User: The target is the cell shape determination protein CcmA from Bacillaceae: MLNKKKPQVDSVDTIIGADTVFEGKISSKTSLRVEGTLQGEVHLDGDLTVGTNGSVTHDVQARNVTLAGHISGNLTVSEKLHILSSGHFEGKARIGALVIEDGAVFDGESQMNKEKSPQKQSDETKEAQPKKQKA

The starting binder is a nanobody, numbered sequentially along its chain: QVQLQESGGGLVQPGGSLRLSCAASGSTSSIIIIGWYRQVPGKERELVATILSGGYTNFADSARGRFTISRGNAKNTVYLQMNNLKPEDTAVYYCWSLQKGRGVTSTWGQGTQVTVSS

Model: Every structure and every effect on binding described here comes from computation, not experiment.

User: In the first round, do I32L and G101L together loosen the binder's hold on the target?

Model: No, the predicted hold is about the same, so the parent sequence, the best design so far, stays. In CDR1, I32 rests against target T37, which leucine only grazes. In CDR3, G101 brushes target N53, and leucine finds no steady partner. Binder K100 also loses its hydrogen bond to the backbone of target A18, apparently at little cost.

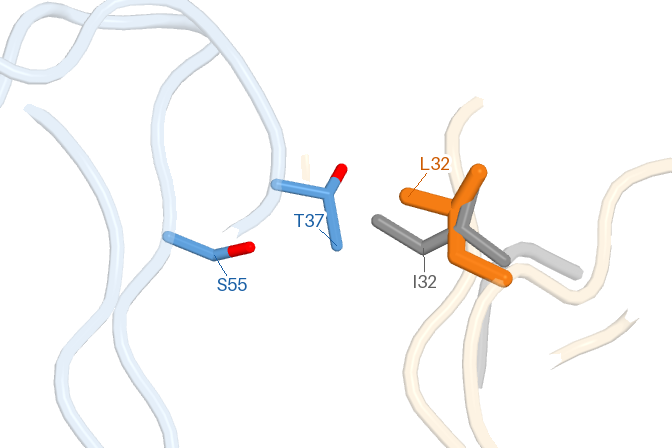
I32L beside target T37 and S55, with the old side chain in gray, the new one in orange and target residues in blue. These views use one predicted model apiece and draw its polar contacts as dashes; the description keeps to bonds found in a majority of the models.

User: Are T57N and V104H together predicted to strengthen or weaken binding?

Model: To weaken it greatly, and the pair is dropped. Binder T57 in CDR2 only skims target E23 and Q39, while V104 in CDR3 packs against target N53 and H70. The variant has no reliable modelled placement. A larger, polar histidine may not fit where valine sits, but either substitution could be responsible.

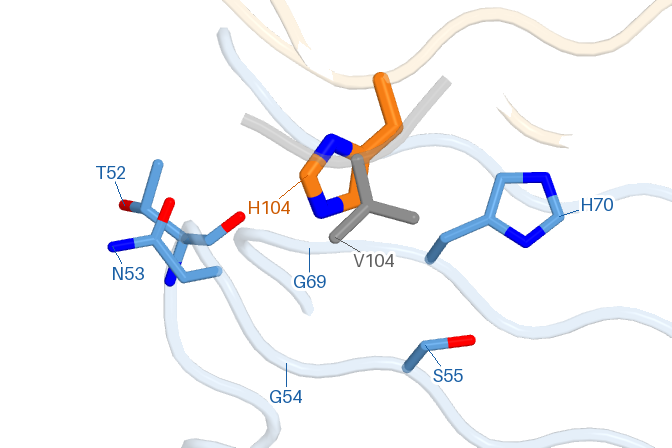
V104H with target T52, N53, G54, S55, G69 and H70.

User: Is binding preserved, improved or reduced following T50N?

Model: Sharply reduced, according to the prediction. T50 in CDR2 hydrogen-bonds to target Q39 and H58, and with asparagine the complex cannot be modelled with confidence. Asparagine is also polar, but its amide reaches farther than threonine's hydroxyl, so this site probably depends on exact geometry. T50 stays.

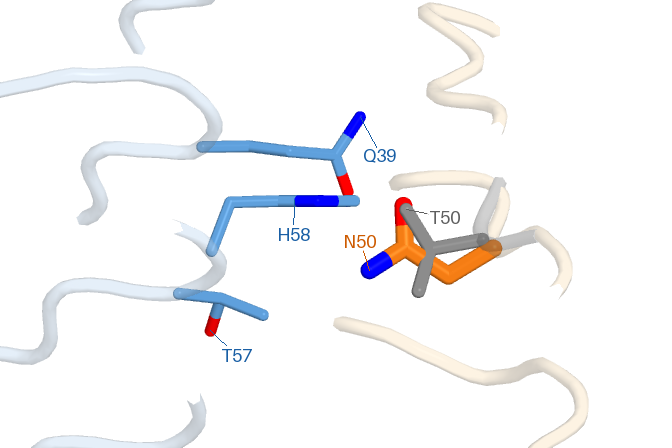
T50N laid onto the parent's pose, with target Q39, T57 and H58.

User: My colleague thinks the I33R variant binds more poorly than the parent sequence. Is that true?

Model: Yes, it is predicted to bind far more poorly, so it is discarded. I33 in CDR1 lies against T37, on a target strand, and the arginine variant finds no convincing position. A long, charged side chain is probably hard to accommodate where a compact hydrophobic one sits.

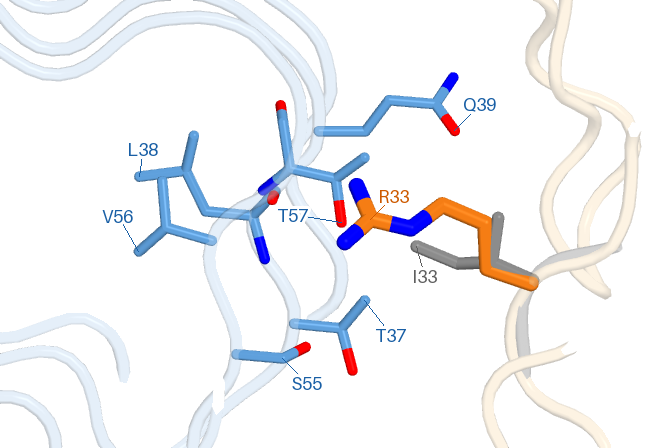
I33R laid onto the parent's pose, with target T37, L38, Q39, S55, V56 and T57.

User: I'm thinking about N58T. Worth it?

Model: Probably not, as binding is predicted to fall. Binder N58 in CDR2 hydrogen-bonds to target E23 and packs against target Q39 and H58. Threonine keeps the packing but loses the bond, perhaps because it is too short. Binder I33 also slips off target T37, and the hydrogen bonds from binder K100 to target A18 and from binder S106 to target H70 disappear. The parent sequence stays.

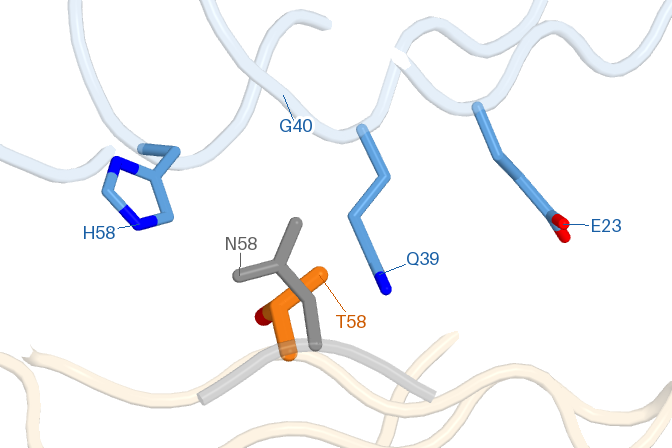
N58T with target E23, Q39, G40 and H58.

User: Does S106K reduce how well the binder holds on?

Model: Yes, the predicted hold is much weaker, and serine stays. S106 in CDR3 hydrogen-bonds to target H70 and E90 and nestles against H70. Lysine might seem a good partner for the glutamate, yet no trustworthy complex emerges. It is likely too long for the space the small hydroxyl occupies.

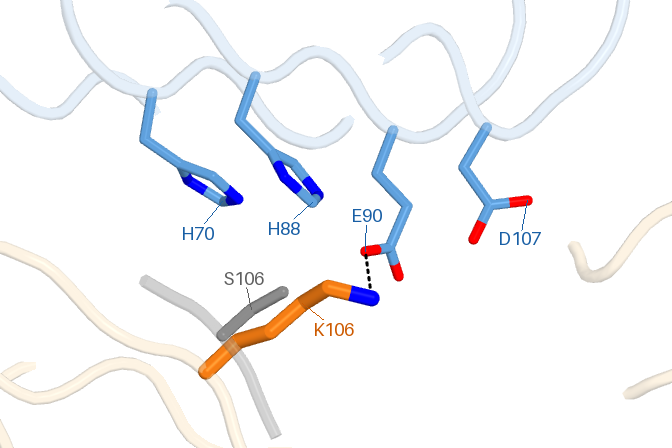
S106K with target H70, H88, E90 and D107.

User: Is I32H expected to strengthen or weaken binding?

Model: To weaken it, so it is not kept. Histidine replaces isoleucine's packing on target T37 with a hydrogen bond, and binder K100 trades its bond to target A18 for bonds to target T37 and S55. However, binder I33 loses its packing on T37, and binder N58 its bond to target E23, as in the N58T variant. The new bonds seem not to repay those losses.

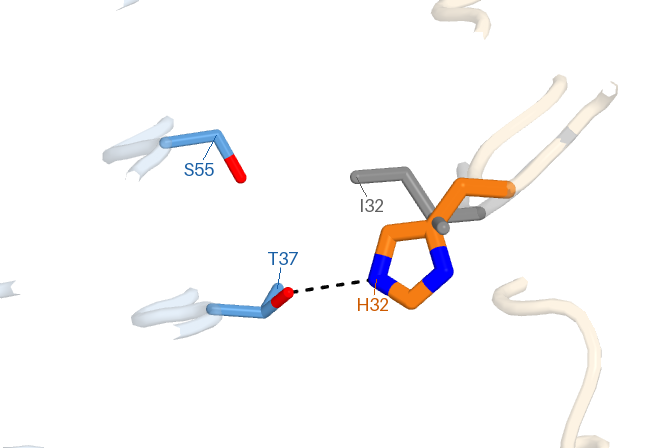
I32H with target T37 and S55.

User: With Y56F and G103P together, is binding preserved, improved or reduced?

Model: Improved, by prediction, and this variant becomes the parent sequence. In CDR2, phenylalanine packs against target E23 as tyrosine does, and its backbone gains a hydrogen bond to target Q39. In CDR3, the glycine's faint contact with target T52 and N53 becomes a faint proline contact with T52 and S86. Binder K100 loses its bond to target A18. The new backbone bond or a stiffer CDR3 could explain the gain, but neither substitution can be credited alone.

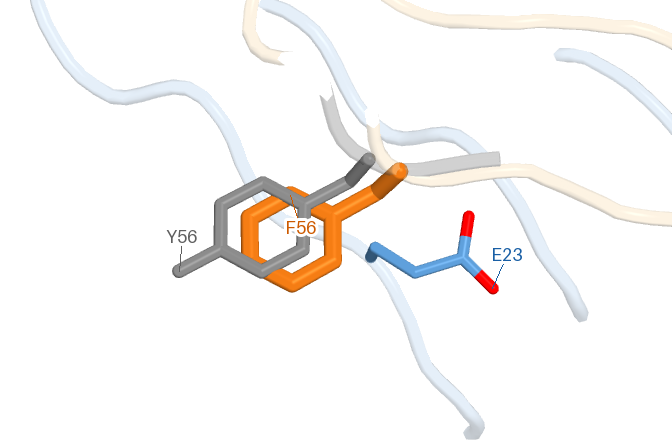
Y56F with target E23.

User: Is my colleague right that F56K binds more poorly than this parent sequence?

Model: No, it is predicted to bind more strongly, and K56 is carried forward. Lysine keeps both the packing on target E23 and the backbone bond to target Q39, so an aromatic ring appears unnecessary. The unchanged contacts don't explain the gain. A positive charge near E23 may help, although no salt bridge is modelled.

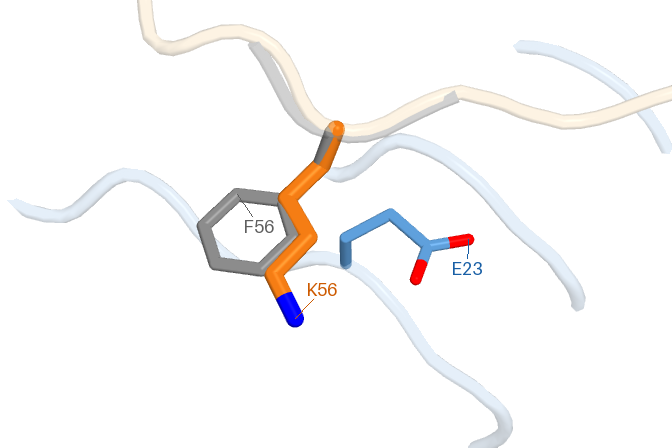
F56K with target E23.

User: Would S106H be worth making?

Model: Probably not, since a large drop in binding is predicted. Serine's hydrogen bonds to target H70 and E90 give way to a complex too uncertain to interpret. Histidine can form hydrogen bonds too, but its ring presumably needs more room than this site offers. The parent sequence is unchanged.

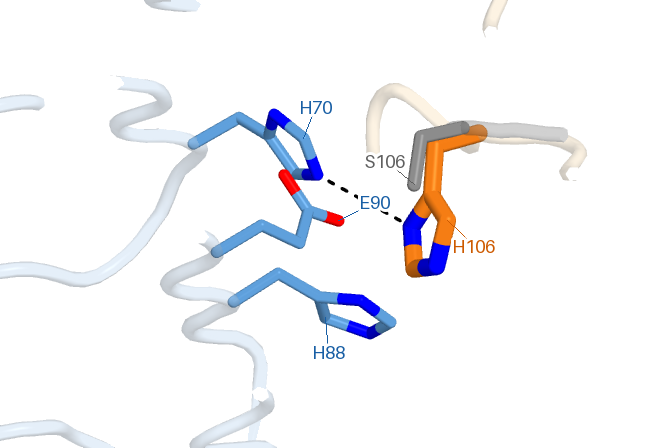
S106H with target H70, H88 and E90.

User: Do T57I and R102Y together weaken the binder's grip?

Model: Yes, the predicted grip is far weaker, and both are dropped. Binder T57 only grazes target E23 and Q39, and R102 in CDR3 only grazes target T52 and N53, yet the variant cannot be placed reliably. Such light contacts don't account for the loss. An effect on loop shape is possible, from either substitution.

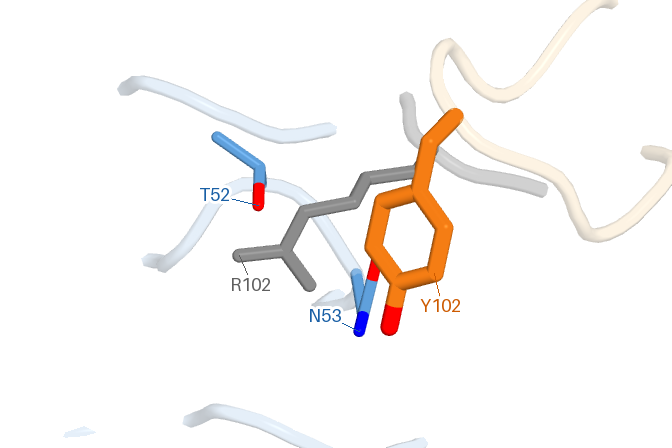
R102Y laid onto the parent's pose, with target T52 and N53.

User: Are V104H and S106Q together predicted to strengthen or weaken binding?

Model: To weaken it severely, so neither is kept. In the parent sequence, V104 packs against target N53 and H70 and forms a backbone-to-backbone hydrogen bond with target T52, while S106 bonds to target H70 and E90. The variant has no dependable bound arrangement. Enlarging both side chains may crowd H70, though the other results at binder position 106 suggest glutamine alone could be enough.

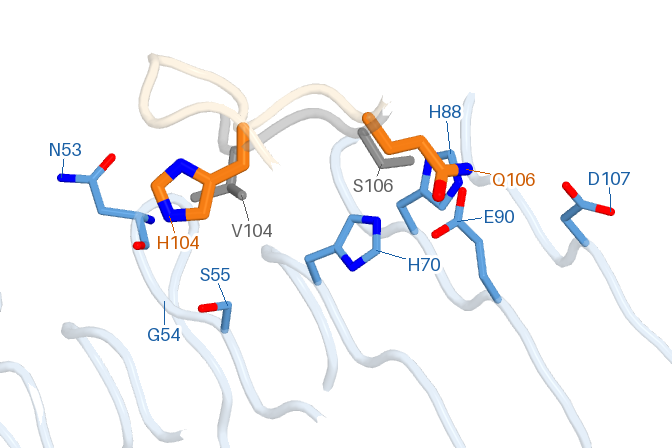
V104H and S106Q laid onto the parent's pose, with target N53, G54, S55, H70, H88, E90 and D107.

User: Does I32V preserve, improve or reduce binding?

Model: Predicted binding is preserved, and without a gain the parent sequence stays. I32 now only brushes target T37 and S55. Valine keeps the light touch on T37, while binder P103 loses contact with target S86. Together with the leucine and histidine variants, this suggests that position 32 accepts various aliphatic side chains more readily than a polar ring.

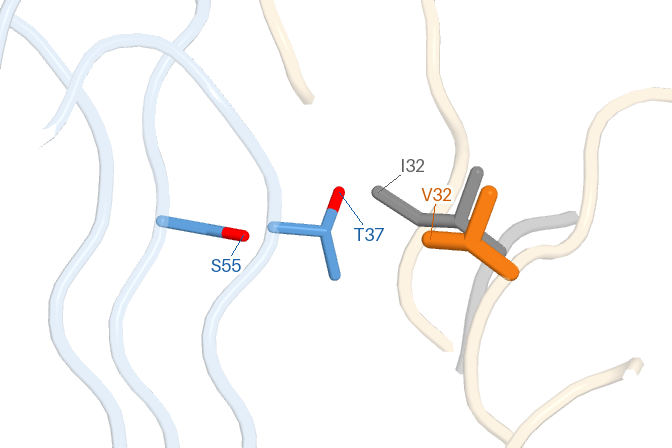
I32V with target T37 and S55.

User: My colleague expects S106G to bind more poorly than the parent sequence. Does it?

Model: Yes, far more poorly in the prediction, and it is set aside. Glycine removes the hydroxyl that bonds to target H70 and E90, and no credible complex results. Crowding cannot explain this one, so the site seems to need serine's hydrogen bonding as well as its small size. Glycine's flexibility may also unsettle the chain.

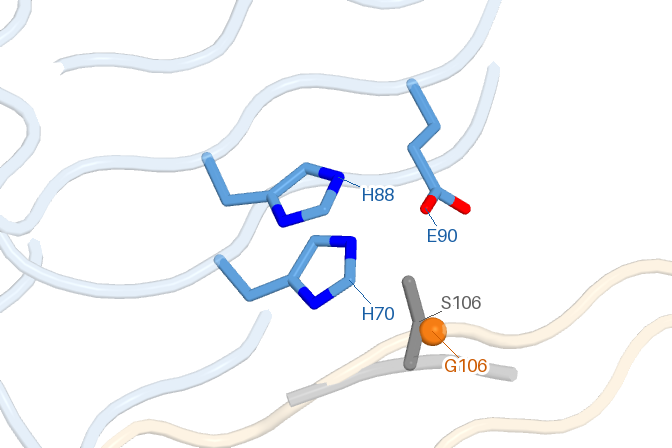
S106G with target H70, H88 and E90.

User: What about N58H? Worth it?

Model: Probably, yes. A gain in binding is predicted, and the variant becomes the parent sequence. Like asparagine, the binder's new histidine hydrogen-bonds to target E23 and packs against target Q39 and H58. It also bonds to target E41 and packs against target G40 and E41. Reach seems to matter: threonine misses E23, asparagine meets it, and histidine spans both glutamates.

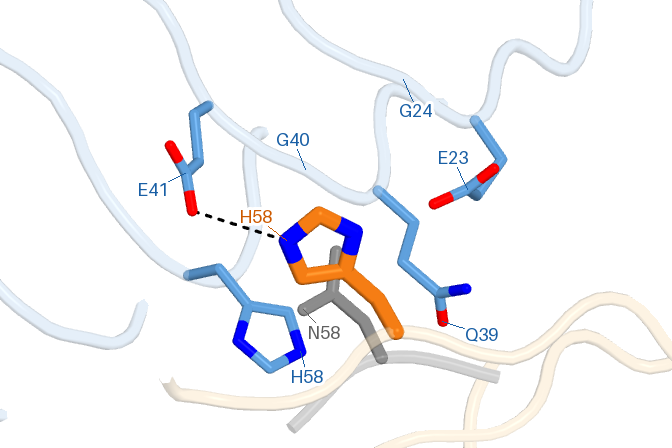
N58H with target E23, G24, Q39, G40, E41 and H58.

User: Does G101F reduce the binder's hold?

Model: No, the predicted hold is essentially unaffected, and the parent sequence stays. The glycine skims target N53, whereas phenylalanine, like leucine earlier, makes no lasting contact. Hydrophobic bulk at this CDR3 position appears to have nothing to rest against.

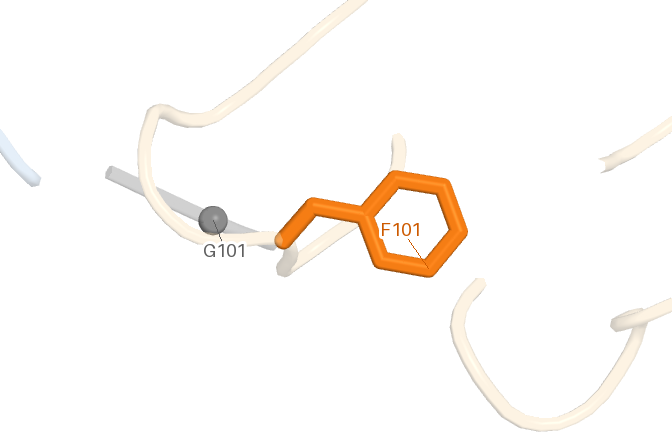
G101F, with no target residue close enough to be drawn.

User: Which design comes out best overall?

Model: The one carrying Y56K, N58H and G103P, which has a confidently modelled interface and is predicted to bind far better than the start: QVQLQESGGGLVQPGGSLRLSCAASGSTSSIIIIGWYRQVPGKERELVATILSGGKTHFADSARGRFTISRGNAKNTVYLQMNNLKPEDTAVYYCWSLQKGRPVTSTWGQGTQVTVSS

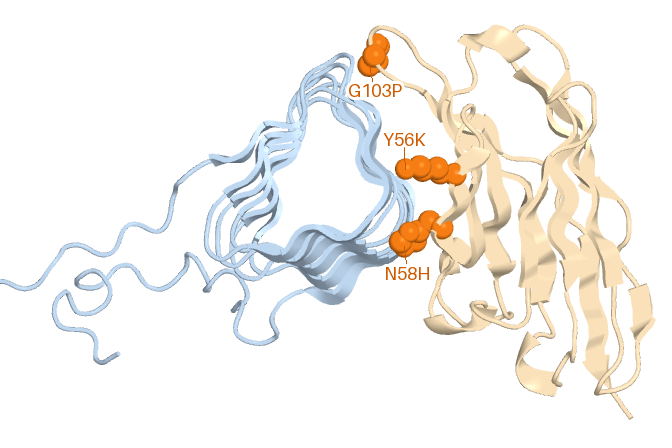
The whole final complex, with the target in pale blue, the binder in pale orange and side chains that differ from the start as orange spheres.

User: So what does this target want from a binder?

Model: The predictions favor a close fit across its strands. CDR2 covers the patch around target E23, Q39 and E41. There, binder position 50 does better with threonine than asparagine, 56 does better with lysine than with either aromatic residue tried, and 58 favors a histidine that reaches both glutamates. Binder L52 adds packing against target V21, E23 and Q39, and the compact, hydrophobic I33 covers target T37.

Around target H70 and E90, the predictions favor serine at binder position 106, probably because it is both small and able to hydrogen-bond. Binder L98 and V104 pack against H70, and binder W96 and W108 bond to E90. The framework also takes part: binder E44 and R45 form salt bridges with target K92 and D107, Y37 bonds to target S72, and L47 packs against target T57, H58 and G73. Of these supporting residues only V104 is varied, so their importance is inferred mainly from contacts.

The substitutions to avoid are histidine at binder position 32, arginine at 33, asparagine at 50, threonine at 58, and larger residues or glycine at 106. V104H, R102Y and changes to binder T57 call for caution, though they are tested only in pairs. P103 likewise arrives with a partner, so its own value is unknown. Aliphatic swaps at 32 and hydrophobic bulk at 101 appear tolerated but bring no predicted gain.